Fitting a helical minibinder to a Virgibacillus sigma factor

The chemical problem at this site is how to cover a largely helical surface where aromatic and aliphatic side chains lie interspersed with charged ones. A binder has to bury the greasy groups without stranding the charges beside them. The target is a sigma-70 family RNA polymerase sigma factor from Virgibacillus, or possibly one domain of it, and the binder has 92 residues. All structures here are computed, and the effects on binding are estimates that no experiment has tested.

Target sequence: MVKSSKEIIHKQNLKKLESHLKNYKIYKSAIRNLQKQLEFLVPELIVKYKNSCFNKNFRLSLEQETTLDNISKEKAIKLCEYLFYYRVIVNSIDEAIEELNEIDYNFVVCRYIENYSIIQTSLELGYSEKYIFNIRKQVLNKLLISLNGLLFLE

Starting binder: DEKEELIEFFLSLSVEDLQLLIIILELFKSMVSDDIKPIIDEMKDIVIEIIEAKEDGGDGEGSIEELAERLVKAFFKLQKKMKKEKEEEKKQ

A model of the two together, with the target as the first chain:
């Protein structure tokens, strides 16, 4: 059986999507660590980010930041880039799974967020393995549409 | 195409993500040439307008899409300018 180039790309996209879903908790942990590192380097900037305060006081935070040497600035930029990367992935997953019906949502949480096996997911949710495989197929196709942007980020 | 994908990407960003993008742009501005700084400022202003439109709710839906398109155009202008400056540095 010869696979088309679209089938190969589709399979690769599903694998990448599954990888992001499985790493969700790791990404959340990375976000917390990156925020702490940024609080050390540029504390006023992080306080304003968390308080959504982009006004005249934001400029004062930038003045303190401009006293940093270039190496410290490059480090701060890199930390912010990583923070942005992980936050976009986590927020996109959060928004996408919240739109799922209860059955699909519980499957994603159990199978991917909590990393239960298919068998463990079947037992936890009380569905047959056949039904679990059908849910998986339908859910991943839905998420490929809603999370297509994550596939582009790399 | 790439333009439309970037527009959809910026439209999908939450207010919190857009605020982080402003921070990235401000940090980046301090490290670029004076010729690039106005483009960074343009991008920052557009992102602020998107945030304001999202927080006002409703009235700016068409405006948000137009703002995202303007942001993508500014992003491409930034990329082009930075690529040109990198090429000129190699010649020196």

The binder's second helix makes most of the initial contact. Each mutant is built on, and compared with, the best design so far, which I call the parent sequence.

The p.Phe9Tyr mutant has lower predicted affinity than the parent sequence. Phe9, in the binder's first helix, rests against the target's Phe84, Val88 and Leu153. The mutant yields no reliable pose, but a hydroxyl is plausibly costly in such oily surroundings.

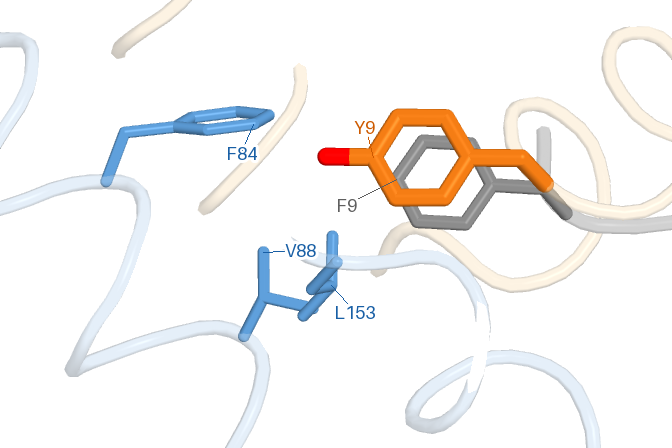
The binder's p.Phe9Tyr beside target Phe84, Val88 and Leu153, with the old side chain gray, the new one orange and target residues blue. In every panel, a dashed line is a polar contact in that particular model; the description keeps to bonds found in a majority of the models.

With p.Leu20Ala in place, the binder is predicted to underperform the parent sequence. Leu20, on the second helix, lies against the target's Tyr49, Leu83 and Phe84. The alanine mutant cannot be placed with confidence; presumably a methyl group leaves too much of that space empty.

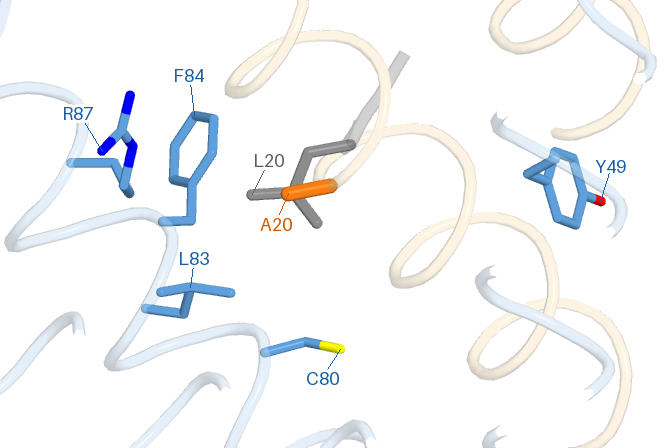
The p.Leu20Ala mutation with target Tyr49, Cys80, Leu83, Phe84 and Arg87.

For p.Leu27Arg, modeled binding deteriorates sharply. Two turns further along, Leu27 meets the target's Leu45, Ala76 and Ile77. No dependable pose emerges with arginine, whose charge would probably be hard to bury among these hydrocarbons.

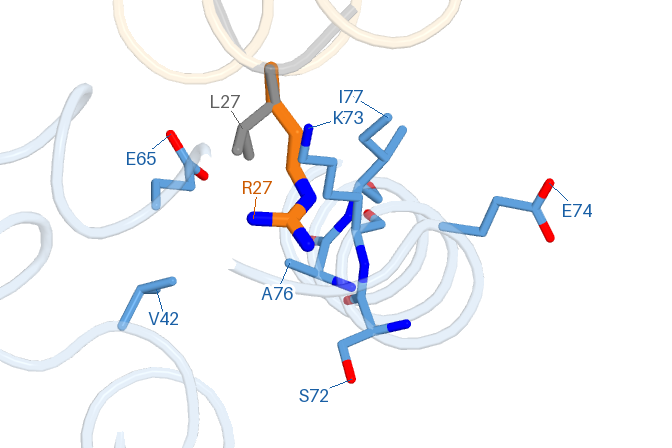
The p.Leu27Arg mutant laid onto the earlier pose, with target residues including Lys73, Ala76 and Ile77.

The p.Phe28Tyr mutation moves predicted binding upward. On the second helix, Phe28 only grazes the target's Ile77, whereas tyrosine settles against Ile77 and Glu81 and hydrogen-bonds to the latter. The hydroxyl seems useful where a carboxylate is available to receive it. This mutant becomes the parent sequence.

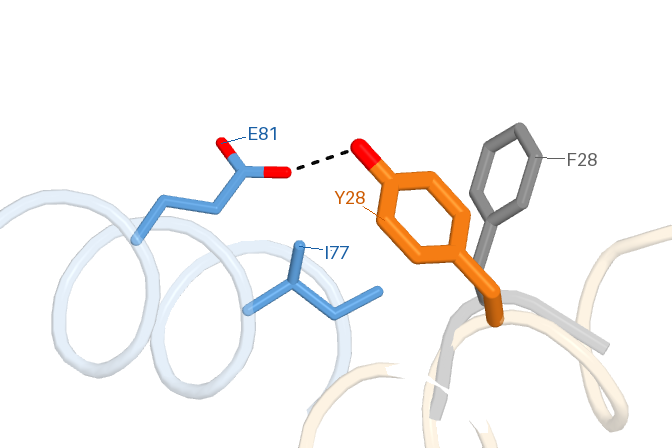
The p.Phe28Tyr mutation with target Ile77 and Glu81.

One would expect the p.Leu20Ser mutant to bind far more weakly than the parent sequence. Here Leu20 contacts the target's Cys80, Leu83 and Phe84, and serine gives no trustworthy pose. Being both small and polar, it likely adds a desolvation cost to the cavity that alanine would leave.

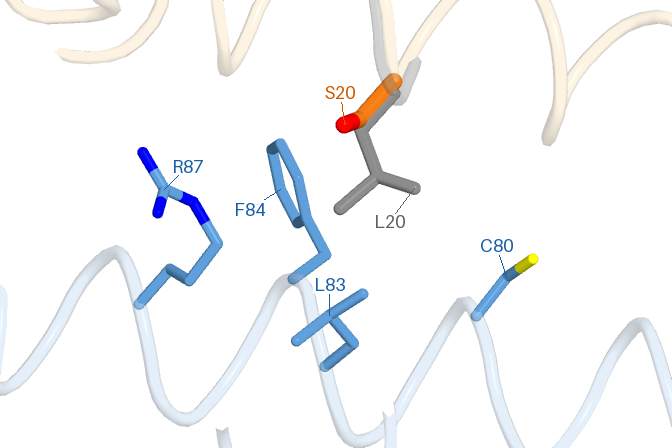
The p.Leu20Ser mutant laid onto the earlier pose, with target Cys80, Leu83, Phe84 and Arg87.

Carrying p.Tyr28Leu, the binder is impaired in predicted binding. Leucine loses the packing and hydrogen bond with the target's Glu81 and merely brushes Ile77. Like phenylalanine, it seems to lack the reach and polar tip this position can use.

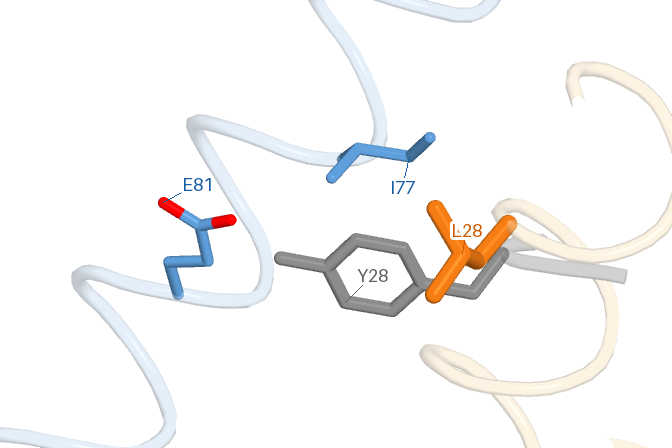
The p.Tyr28Leu mutation with target Ile77 and Glu81.

The p.Lys44Ser mutant has higher computed affinity than the parent sequence. Lys44, in the binder's third helix, holds a positive charge near the target's Arg59. Serine hardly touches that arginine, which now forms a salt bridge with the binder's Glu26. I read this as relief of repulsion, and the mutation is carried forward.

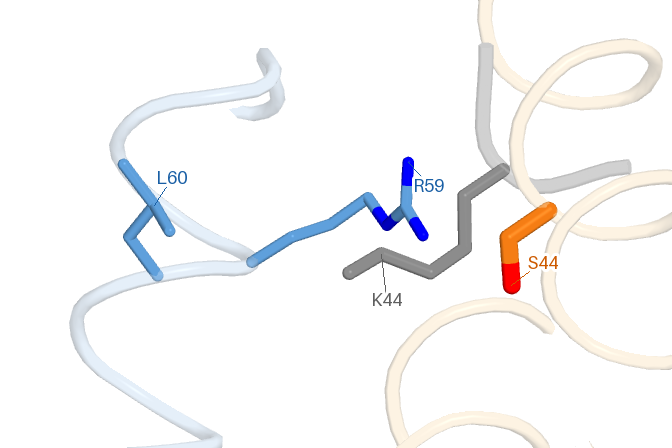
The p.Lys44Ser mutation with target Arg59 and Leu60.

With p.Ser30Gly in place, the binder appears to match the parent sequence in modeled binding. Ser30, on the second helix, touches and hydrogen-bonds to the target's Lys73. Glycine makes no lasting contact, while the binder's Tyr28 gains packing with Glu81. The bond to Lys73 may be worth little, but serine stays.

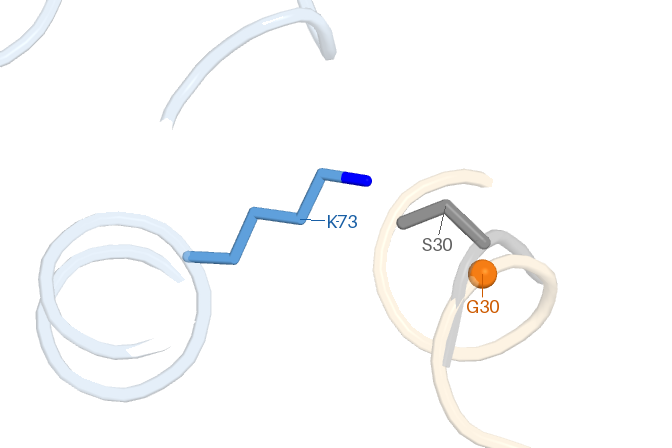
The p.Ser30Gly mutation with target Lys73.

For p.Glu55Gln, predicted binding is essentially unchanged. Neither side chain at this third-helix position engages the target steadily, so its charge probably matters little. The binder's Tyr28 again picks up Glu81, and the mutation is not kept.

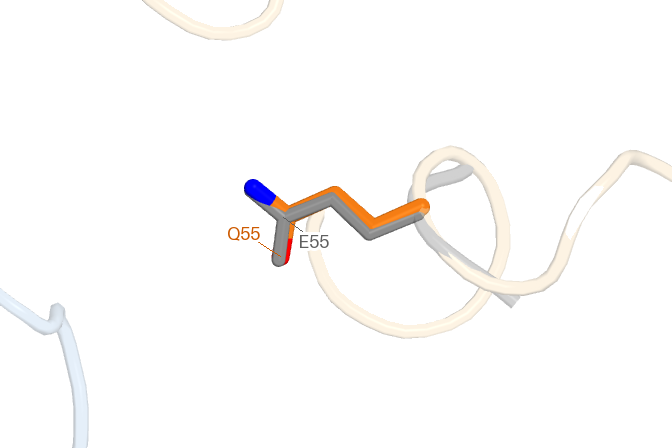
The p.Glu55Gln mutation, with no target residue close enough to draw.

The p.Leu13Tyr mutation sends predicted binding steeply downward. Leu13, in the loop before the binder's second helix, leans on the target's Phe84; tyrosine only skims Val88. The binder's Phe9 also loses Phe84, and its Ile23 loses Leu45 and Phe54. The larger ring seems to unseat the interface well beyond its own position.

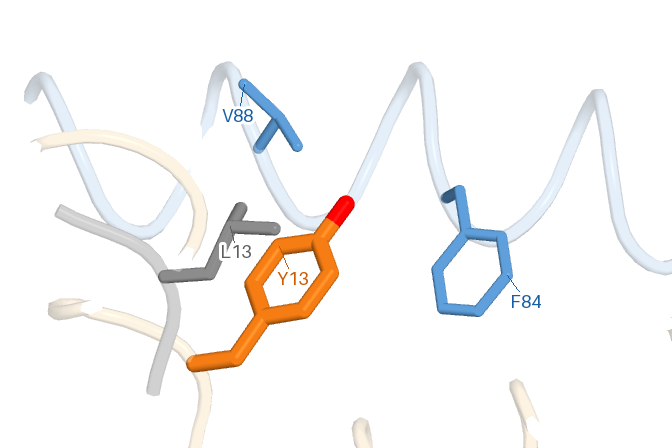
The p.Leu13Tyr mutation with target Phe84 and Val88.

One would expect the double mutant with p.Leu20Phe and p.Ile48Tyr to bind much more weakly than the parent sequence. Phe20 retains leucine's contacts with the target's Tyr49, Cys80, Leu83 and Phe84. On the third helix, Tyr48 keeps isoleucine's contact with Asn55 and adds Phe54 and Arg59, while the binder's Ile24 loses Glu81. These contacts hardly explain so large a drop. Crowding is possible, but neither mutation can be singled out.

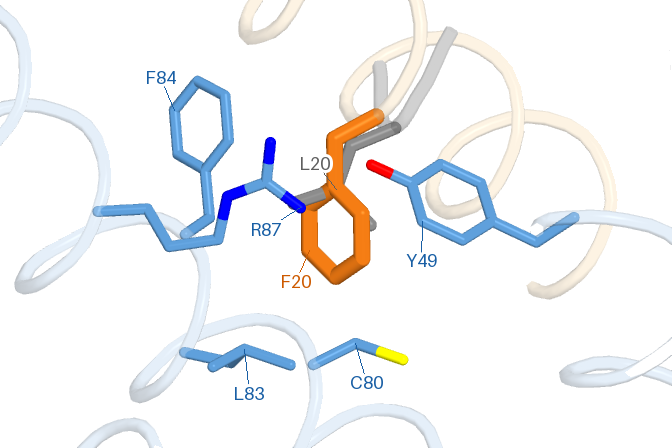
The p.Leu20Phe mutation with target Tyr49, Cys80, Leu83, Phe84 and Arg87.

Carrying p.Tyr28Leu, now on the Ser44 background, the binder is severely impaired in predicted binding. Firm contact with the target's Ile77 again dwindles to a graze. The binder's Leu13 and Asp17 gain Val88, but Asp17 loses its salt bridge to Arg87 and Leu20 loses Cys80. Tyr28 shows no hydrogen bond in this parent model, suggesting that its packing also matters.

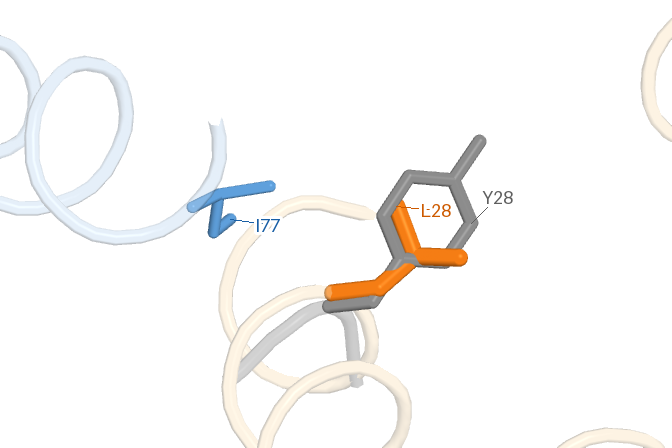
The p.Tyr28Leu mutation with target Ile77.

The p.Phe9Arg mutant has lower predicted affinity than the parent sequence. Arginine gives up phenylalanine's hold on the target's Phe84 and scarcely reaches Leu153, although the binder's Glu16 gains contact with Arg87. Together with the tyrosine result, this suggests that position 9 prefers a wholly nonpolar side chain.

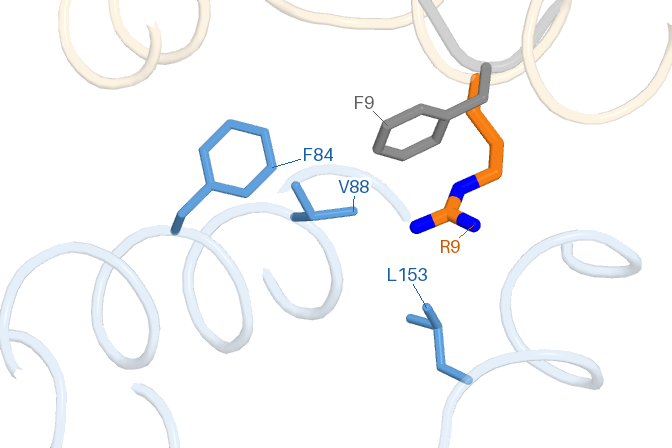
The p.Phe9Arg mutation with target Phe84, Val88 and Leu153.

With p.Glu5Arg and p.Ile46Leu in place, the binder is predicted to outbind the parent sequence. Glu5, in the first helix, has no steady contact in the parent model, whereas arginine lies against the target's Phe152, possibly in a cation–π interaction. Position 46, in the third helix, stays off the target with either residue and could act through the fold. The credit cannot be divided, and both mutations are carried forward.

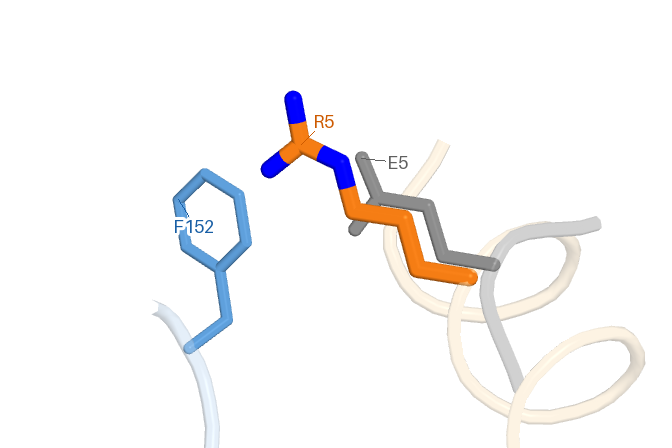
The p.Glu5Arg mutation with target Phe152.

For p.Met31Leu with p.Asp41Asn, modeled binding stays about the same. On the second helix, Leu31 adds the target's Asn70 and Ile77 to methionine's contacts with Lys73 and Glu74. On the third, Asn41 trades aspartate's salt bridge with Arg59 for a hydrogen bond and packing. The effects may cancel or both be small; neither mutation is kept.

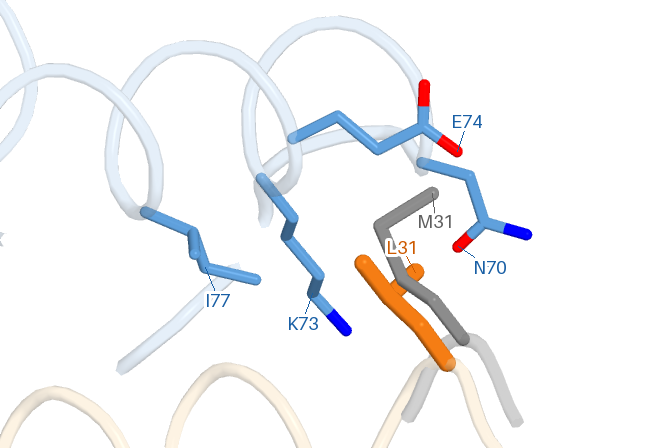
The p.Met31Leu mutation with target Asn70, Lys73, Glu74 and Ile77.

The p.Gln19Ala mutation shifts predicted binding upward. Gln19, early in the second helix, touches the target's Tyr49 and Phe54; alanine keeps both and adds Phe58. The binder's Phe9 gains Val88, its Val15 gains Phe54, and its Glu16 forms a backbone hydrogen bond with Tyr49. In exchange, Glu16 loses its salt bridge to Arg87, Ile23 loses Phe54, and Ile24 loses Phe84. A small, helix-favoring residue probably lets the aromatic rings nestle closer. This mutant becomes the parent sequence.

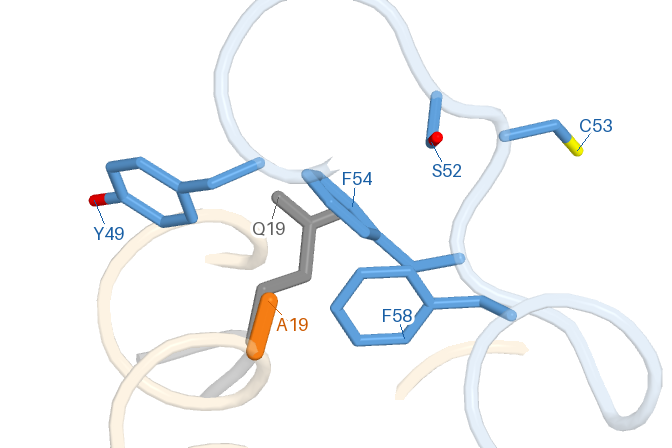
The p.Gln19Ala mutation with target Tyr49, Ser52, Cys53, Phe54 and Phe58.

One would expect the p.Glu52Asp mutant to bind about as tightly as the parent sequence. On the third helix, glutamate brushes the target's Asn55 and aspartate brushes Phe54. Shortening so peripheral an acid seems immaterial, and Glu52 stays.

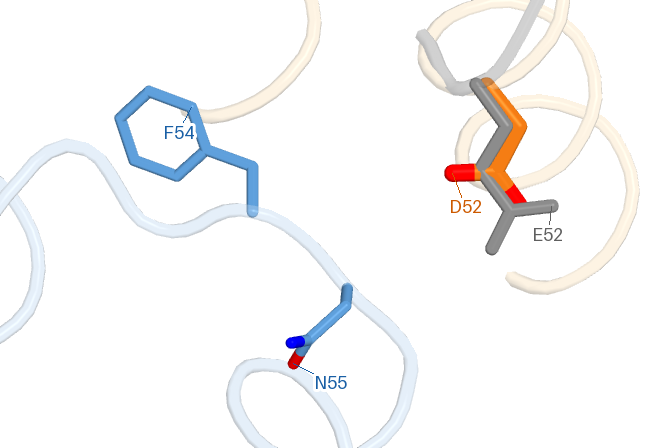
The p.Glu52Asp mutation with target Phe54 and Asn55.

The best design overall carries p.Glu5Arg, p.Gln19Ala, p.Phe28Tyr, p.Lys44Ser and p.Ile46Leu. It is predicted to bind far better than the starting design, with a confidently modeled interface.

Final binder: DEKERLIEFFLSLSVEDLALLIIILELYKSMVSDDIKPIIDEMSDLVIEIIEAKEDGGDGEGSIEELAERLVKAFFKLQKKMKKEKEEEKKQ

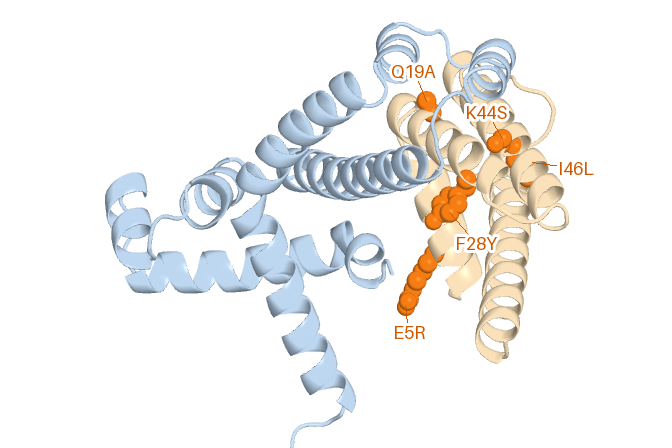
The whole final complex, with the target pale blue, the binder pale orange and side chains that differ from the start as orange spheres.

The predictions favor a closely fitted nonpolar core: the binder's Phe9, Leu13 and Leu20 around the target's Phe84, and its Leu27 against Ala76 and Ile77. The binder's Ile23 and Ile24 extend this surface, though neither is varied here. Alanine suits position 19, facing the target's Tyr49, Phe54 and Phe58, and tyrosine suits position 28, where it can cover Ile77 and hydrogen-bond to Glu81.

Around that core, the models favor a small neutral residue at binder position 44, leaving the target's Arg59 to pair with the binder's Glu26, Asp41 and Asp45. The binder's Asp17 engages Arg87 and Asn91, and its Arg5 covers Phe152, although that arginine's benefit is inseparable from Leu46. Positions 30, 52 and 55 tolerate the changes tried. The predictions argue against polar or charged groups at positions 9, 20 and 27, shrinking Leu20, a bulky ring at 13, leucine at 28, the pairing of Phe20 with Tyr48, and a lysine at 44 beside the target's Arg59.